# Shaping an antibody Fv against a bacterial monooxygenase

The target, a bacterial antibiotic biosynthesis monooxygenase: MFAVIYRFKLKPQQEKSYQQYWRTIVNYFVKHRGAMGCCLHKGEDGLWLAYSRWPDKATRDAAWPGGQAPNENLPIEIKETIRKMQAIRQENQDLEQYDELCFDVVEDLLNFVDA

The starting antibody Fv: VH: QVQLTESGPGLVAPSQSLSITCTVSGFSLTKSVVHWVRQPPGKGLEWLVVIRSSGETRYNSALKSRLSISKDNSKSQVFLKMNSLQTDDTAMYYCARFSSSGYWGQGTTLTVSS VL: DIELTQSPATLSVTPGDSVSLSCRASQSNITPIHWYQQKSHESPRLLIKYDDRLNSGIPSRFSGSGSGTDFTLSINSVETEDFGMYFCQQKDGWQATFGGGTKLEIK

Computed backbone of the complex, before any changes:
Amino acid sequence: MFAVIYRFKLKPQQEKSYQQYWRTIVNYFVKHRGAMGCCLHKGEDGLWLAYSRWPDKATRDAAWPGGQAPNENLPIEIKETIRKMQAIRQENQDLEQYDELCFDVVEDLLNFVDA
Amino acid sequence: QVQLTESGPGLVAPSQSLSITCTVSGFSLTKSVVHWVRQPPGKGLEWLVVIRSSGETRYNSALKSRLSISKDNSKSQVFLKMNSLQTDDTAMYYCARFSSSGYWGQGTTLTVSS
Amino acid sequence: DIELTQSPATLSVTPGDSVSLSCRASQSNITPIHWYQQKSHESPRLLIKYDDRLNSGIPSRFSGSGSGTDFTLSINSVETEDFGMYFCQQKDGWQATFGGGTKLEIK
Repeated sequence: MFAVIYRFKLKPQQEKSYQQYWRTIVNYFVKHRGAMGCCLHKGEDGLWLAYSRWPDKATRDAAWPGGQAPNENLPIEIKETIRKMQAIRQENQDLEQYDELCFDVVEDLLNFVDA
Repeated sequence: QVQLTESGPGLVAPSQSLSITCTVSGFSLTKSVVHWVRQPPGKGLEWLVVIRSSGETRYNSALKSRLSISKDNSKSQVFLKMNSLQTDDTAMYYCARFSSSGYWGQGTTLTVSS
Repeated sequence: DIELTQSPATLSVTPGDSVSLSCRASQSNITPIHWYQQKSHESPRLLIKYDDRLNSGIPSRFSGSGSGTDFTLSINSVETEDFGMYFCQQKDGWQATFGGGTKLEIK
């Protein structure tokens, strides 16, 4: 398994709308592009962390080549949602920039209880 | 006050190398992204290269073989080097931080002439 | 890579006219468009950021719009200080792309 960690700042007034955009996009990529899911975390100093899982790097790169998805494969609603999320991301990364971190998952001991 | 200032040689002969320095103030290179952009006389803007906070870089693919970028975080300086200069490399060279306010240096002119 | 095509290359107008400048992306993009003005012998000046947000200190006669591949900078009632070059830009956190520019000149 392959993991990607995104780090970014968010302003308080951006948090609710960012979460809504993020949820819409993650649900689409899980259903249609091979993503295995994502956890969004809020840290103490206004730093947010998104932990995202993929079967492998090749599946992630095909779904999100160079940080941009292919035009012909995305519904208009998804493209518009990505643009709104990217505007928030770019604004905050323009002030304080964090690189994505990529990992091979060596051991997975996460335990989820069914609802 | 965010400020970027370019300094370079001005005039260089063909086949020689360019070295330009971007000196920044009002922000930290450990948290920010700096780009180089050039503009030939009377022409548009051409993106050259980026250096990110981590030191990772990406180059304009057409110029990749001739470009290198580095930085010194403690001196607040970014260095652009370009090899094998030709007359069509004559341009104004800018360093820029594409922040939400769009900070650019005043530029430095490079003329490549024999 | 994404290419940005601006049209027209030159736009001749009289002060007081309202104009629209076009920027077309080579593929439907998911990153915002930014607009710059450049006057002779000056560095580029950011006008519009993130598709439609006016930069601080920019007059409200400037506006941005568009979606998909087609983006527009609008100037309502051009003033004499508005003549110069206009560039669209797209960036993705790694690289940036600029359009070829539109020259706005007095008729």

The site includes a helical stretch of the target, presenting K79, I82, R83, Q86, A87, Q90 and E91, and a polar loop running from Q93 to E100. The light chain lies along the helix, while the heavy chain meets the loop. Residues are numbered sequentially along each chain, not by an antibody scheme.

Every structure and verdict here reflects how a prediction model sees the interface, and none is a laboratory measurement. Each step modifies the current lead and is compared with it.

## CDR-H1 and CDR-L1

Step 1 makes the heavy-chain substitution V33Y, which comes out behind in the prediction. Valine rests against target Q97. Tyrosine keeps that contact and adds hydrogen bonds along target Q97, Y98 and D99, but heavy-chain R52 and S53 lose contacts with Q97. The ring may gain its reach at its neighbours' expense. The starting design remains the current lead.

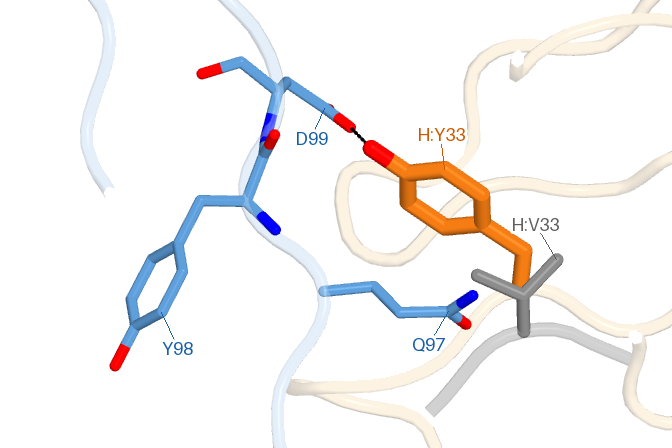
Heavy-chain V33Y beside target Q97, Y98 and D99, with the old side chain gray, the new one orange and target residues blue. Throughout, dashed lines are the polar contacts of just the one model drawn; the discussion ignores those that don't recur across predictions.

Step 2 tries light-chain T31V, and it too falls behind. The position hydrogen-bonds to target R83 through its backbone, which valine does just as threonine did. The contacts do not explain the drop, and threonine stays.

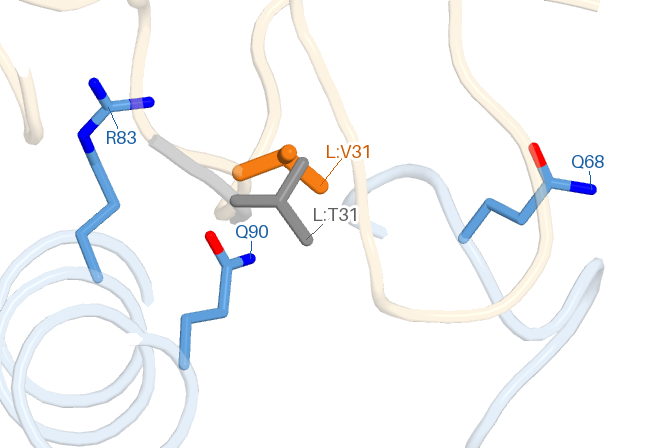
Light-chain T31V with target Q68, R83 and Q90.

In step 3, heavy-chain V33H lands far behind. Where valine touched target Q97, the model cannot place the histidine variant with confidence, so there are no reliable new contacts to interpret. The current lead is unchanged.

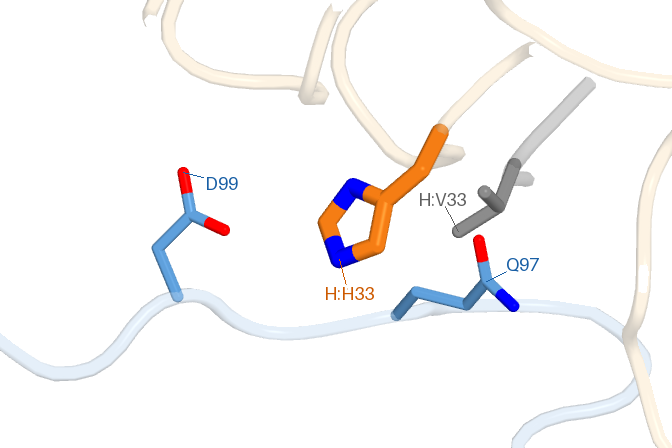
Heavy-chain V33H near target Q97 and D99.

## Around target Q90 and I82

Step 4 pairs heavy-chain S32Q with light-chain K91W, and the pair comes out ahead in the prediction. Serine had no consistent partner, whereas the longer glutamine hydrogen-bonds to the backbone of target Q93 and D94. Tryptophan gives up lysine's salt bridge to target D94, keeps the contacts with Q90 and extends to Q93. Heavy-chain S99 also gains a hydrogen bond to target D94.

A broad ring can lie well against glutamine side chains, but either substitution could be responsible for the gain. Both enter the current lead.

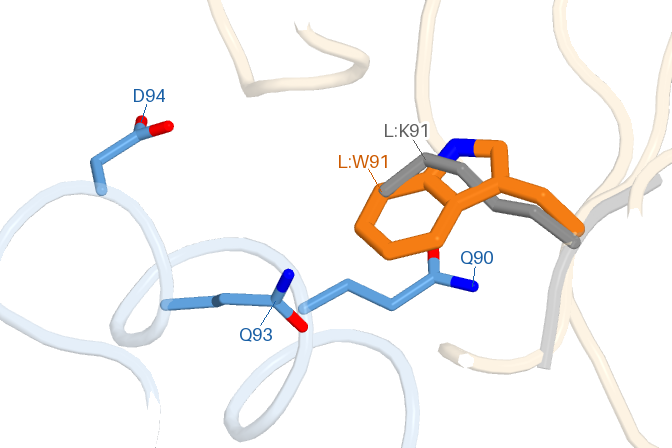
Light-chain K91W with target Q90, Q93 and D94.

Step 5, light-chain I30L, moves the prediction ahead again. Isoleucine touches target N71 and I82. Leucine keeps those and adds L74 and K79, while light-chain T31 settles against target Q86. Branching one carbon farther from the backbone probably suits this patch of aliphatic side chains, which includes lysine's hydrocarbon stem. The leucine is carried forward.

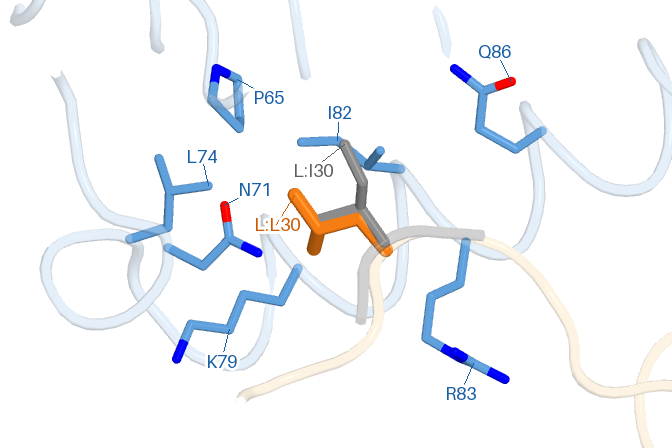
Light-chain I30L among target N71, L74, K79 and I82.

## The heavy chain and the target loop

Step 6 combines heavy-chain V33T and S99R with light-chain N29Y and Y50N. The result trails the current lead by a wide margin. Threonine loses valine's contact with target Q97. Arginine trades serine's bond to target D94 for backbone bonds to R89 and L95 and contact with Q90, Q93 and E96.

In the light chain, Y29 keeps the backbone bond to target R83, while N50 still reaches A87 and E91 but covers less of the helix. Heavy-chain K31 and S53 also lose backbone bonds to target Q97. The loop's hold seems disturbed, though no single substitution can be blamed, and all are dropped.

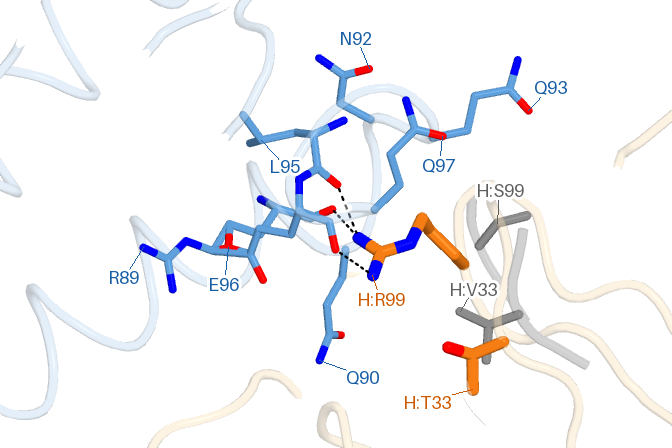
Heavy-chain S99R and V33T with target R89, Q90, Q93, L95, E96 and Q97.

Heavy-chain K31R and Q32Y, in step 7, come out far behind. Arginine keeps lysine's contacts and forms a salt bridge with target E96. Tyrosine shifts glutamine's backbone bonding from target Q93 and D94 to D94 and L95, and leans on both. Heavy-chain R52 and S53 lose contacts with target Q97, so the added bulk may displace the loop. The pair is set aside.

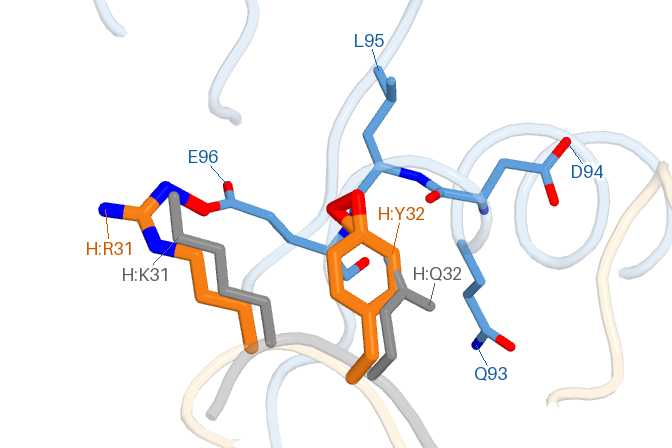
Heavy-chain Q32Y and K31R with target Q93, D94, L95 and E96.

Step 8 tests heavy-chain S99L alone, and the prediction puts it far behind. Leucine touches target Q90, Q93 and D94 but cannot make serine's hydrogen bond to D94. Heavy-chain Q32 and S100 also lose bonds to target Q93 and D94, respectively. This spot appears to suit a small polar side chain, and serine stays.

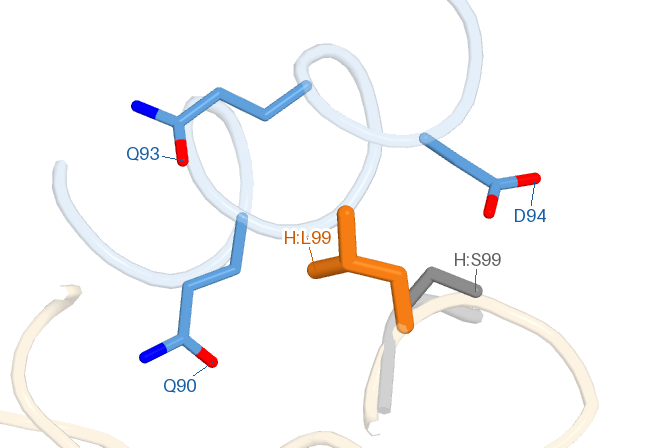
Heavy-chain S99L with target Q90, Q93 and D94.

With heavy-chain R52N, step 9 also finishes far behind. Arginine lies against target Q97 and forms a salt bridge with D99. Asparagine manages only a hydrogen bond to D99, and heavy-chain S53 loses its backbone bond to Q97. Length and positive charge probably both help beside this acidic loop, and arginine is retained.

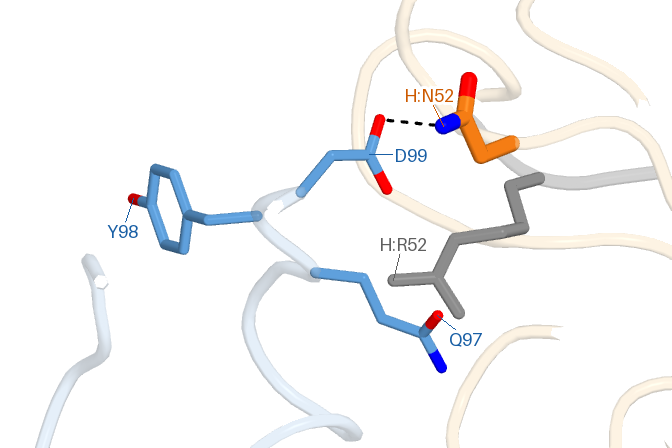
Heavy-chain R52N with target Q97, Y98 and D99.

Step 10 brings heavy-chain R52I and S100Y, which fall a long way behind. The substitutions remove the arginine facing target D99 and the serine hydroxyl bonded to target D94. The model finds no dependable arrangement for the complex, leaving each one's share unknown. Neither is kept.

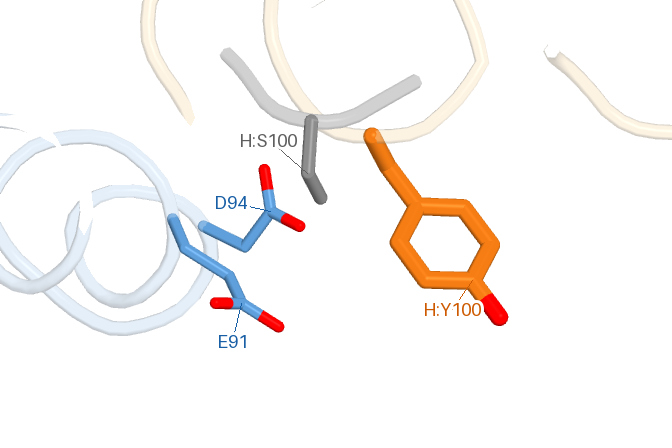
Heavy-chain S100Y near target E91 and D94.

## The light chain and the target helix

Step 11 introduces light-chain Y50N and D51Y and comes out far behind in the prediction. The original tyrosine spans target A87, Q90 and E91, while asparagine touches only A87. At position 51, tyrosine contacts and hydrogen-bonds to target R83 but forfeits aspartate's salt bridge. Light-chain T31 also loses its hold on target R83 and Q86. Reduced helix coverage and the missing charge pair are both plausible causes, and the current lead stands.

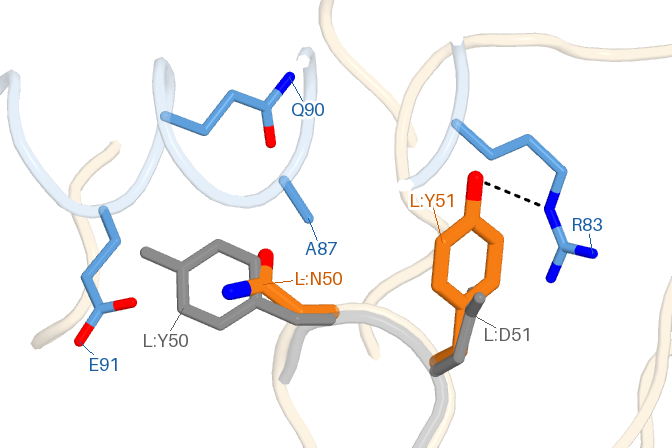
Light-chain Y50N and D51Y with target R83, A87, Q90 and E91.

Step 12 joins heavy-chain S99A to light-chain Q27F, P32L and G93L, and the set ends up far behind. Alanine touches target D94 without serine's hydrogen bond. Phenylalanine meets target P70, where glutamine had grazed N71 and E72. Leucine at 32 exchanges proline's contact with target Q90 for one with R83, and leucine at 93 only brushes target Q93, where glycine had no regular partner.

Heavy-chain contacts with target Q97 slip as well. Extra hydrophobic surface brings no net benefit here, though the causes cannot be separated. The set is discarded.

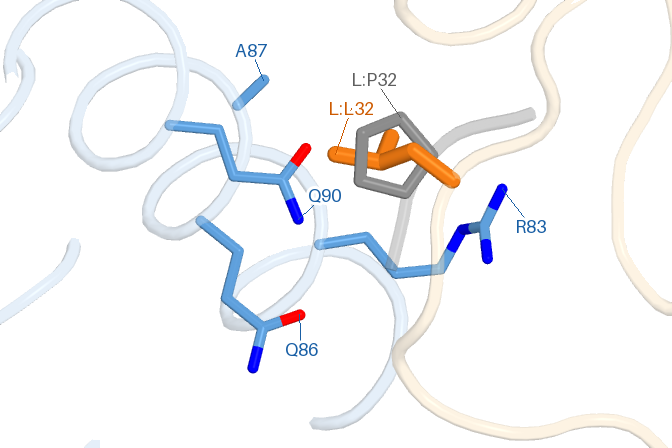
Light-chain P32L with target R83, Q86, A87 and Q90.

## The two flanks of the site

Step 13 combines heavy-chain V33Y and S53A with light-chain N29L and T31V. Together they come out ahead in the prediction. Tyrosine again extends valine's contact with target Q97 into hydrogen bonds along Q97, Y98 and D99. Alanine gives up serine's bonds to Q97 and only skims the loop. Heavy-chain R52 now lies against target D99, Q32 adds a bond to the target L95 backbone, and S99 swaps its bond to target D94 for contact with Q93. Both light-chain substitutions preserve their backbone bonds to target R83.

V33Y and T31V each lost when tried alone on the starting design, so context matters. Perhaps tyrosine fits better once heavy-chain position 53 no longer competes for target Q97, but the earlier accepted substitutions could also contribute. The whole set becomes the current lead.

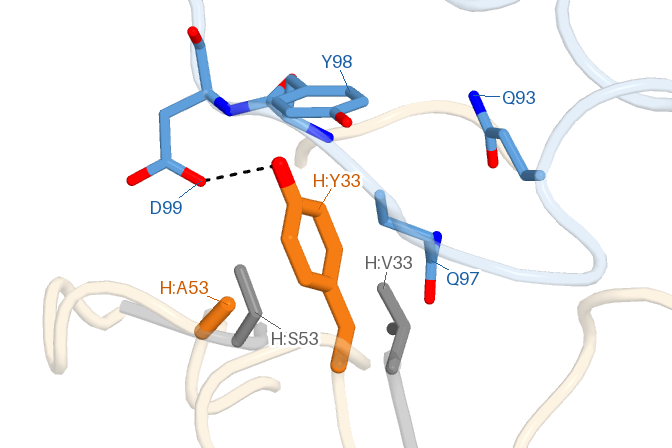
Heavy-chain V33Y and S53A with target Q93, Q97, Y98 and D99.

Step 14 makes heavy-chain Q32R and R52Q plus light-chain S28R and L30Y, and drops far behind. In the heavy chain, R32 loses glutamine's contacts with target Q93 and Q97, while Q52 still touches target D99 but has no charge to complement it. Light-chain R28 abandons serine's hydrogen bonds to target N71, E72 and K79 and puts a positive charge beside K79. Light-chain Y30 gains target L74 but loses N71. Charge repulsion is one plausible cause among several, and none of these is kept.

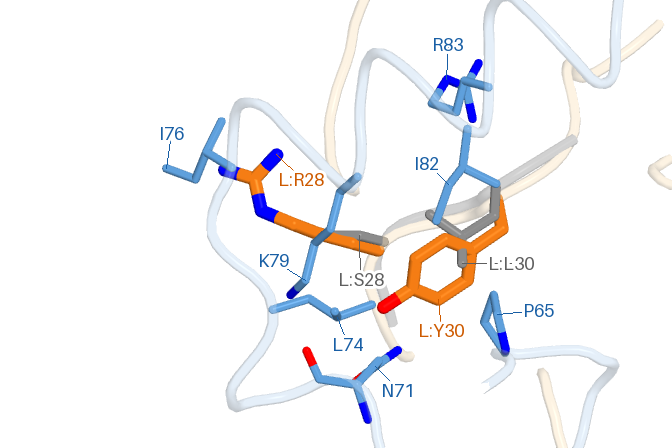
Light-chain L30Y and S28R with target P65, N71, L74, I76, K79 and I82.

Step 15, light-chain L30N, comes out behind. Leucine touches target P65, N71, K79 and I82, whereas asparagine keeps only P65 and I82. A polar amide probably fills this largely nonpolar patch less well. Heavy-chain R97, S99 and S100 regain polar contacts with target D94, but these do not make up the difference. Leucine stays.

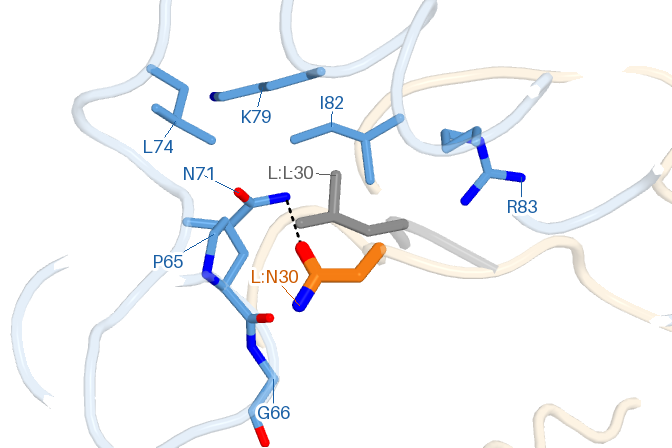
Light-chain L30N with target P65, N71, K79 and I82.

## What this target wants

The best design is the one from step 13, which comes out far ahead of the start with a confidently predicted interface. It carries heavy-chain S32Q, V33Y and S53A, and light-chain N29L, I30L, T31V and K91W.

Its sequence: VH: QVQLTESGPGLVAPSQSLSITCTVSGFSLTKQYVHWVRQPPGKGLEWLVVIRASGETRYNSALKSRLSISKDNSKSQVFLKMNSLQTDDTAMYYCARFSSSGYWGQGTTLTVSS VL: DIELTQSPATLSVTPGDSVSLSCRASQSLLVPIHWYQQKSHESPRLLIKYDDRLNSGIPSRFSGSGSGTDFTLSINSVETEDFGMYFCQQWDGWQATFGGGTKLEIK

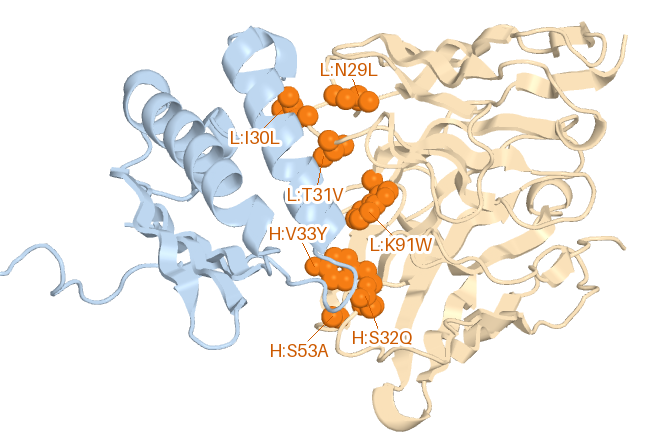
The final complex, with the target pale blue, the binder pale orange and side chains that differ from the start shown as orange spheres.

Along the target loop, the predictions favor hydrogen bonding to the exposed backbone from Q93 to D99. Heavy-chain K31, Q32, Y33 and R97 supply it, though tyrosine succeeds only in combination with other substitutions. They also favor a long, positive side chain at heavy-chain 52, facing target D99, and a small polar one at heavy-chain 99.

Along the helix, they favor leucine at light-chain 30, against the patch around target I82. The best design also sets aromatic light-chain Y50 and W91 against target Q90, and pairs light-chain D51 and R53 with target R83 and E91. Light-chain positions 29 and 31 hold target R83 through their backbones.

Single substitutions argue against histidine at heavy-chain 33, asparagine at heavy-chain 52 or light-chain 30, and leucine at heavy-chain 99. Grouped ones suggest, less firmly, avoiding tyrosine or arginine at heavy-chain 32, a shorter side chain at light-chain 50, and positive charge beside target K79. Throughout, a new contact is worth judging alongside what its neighbours lose.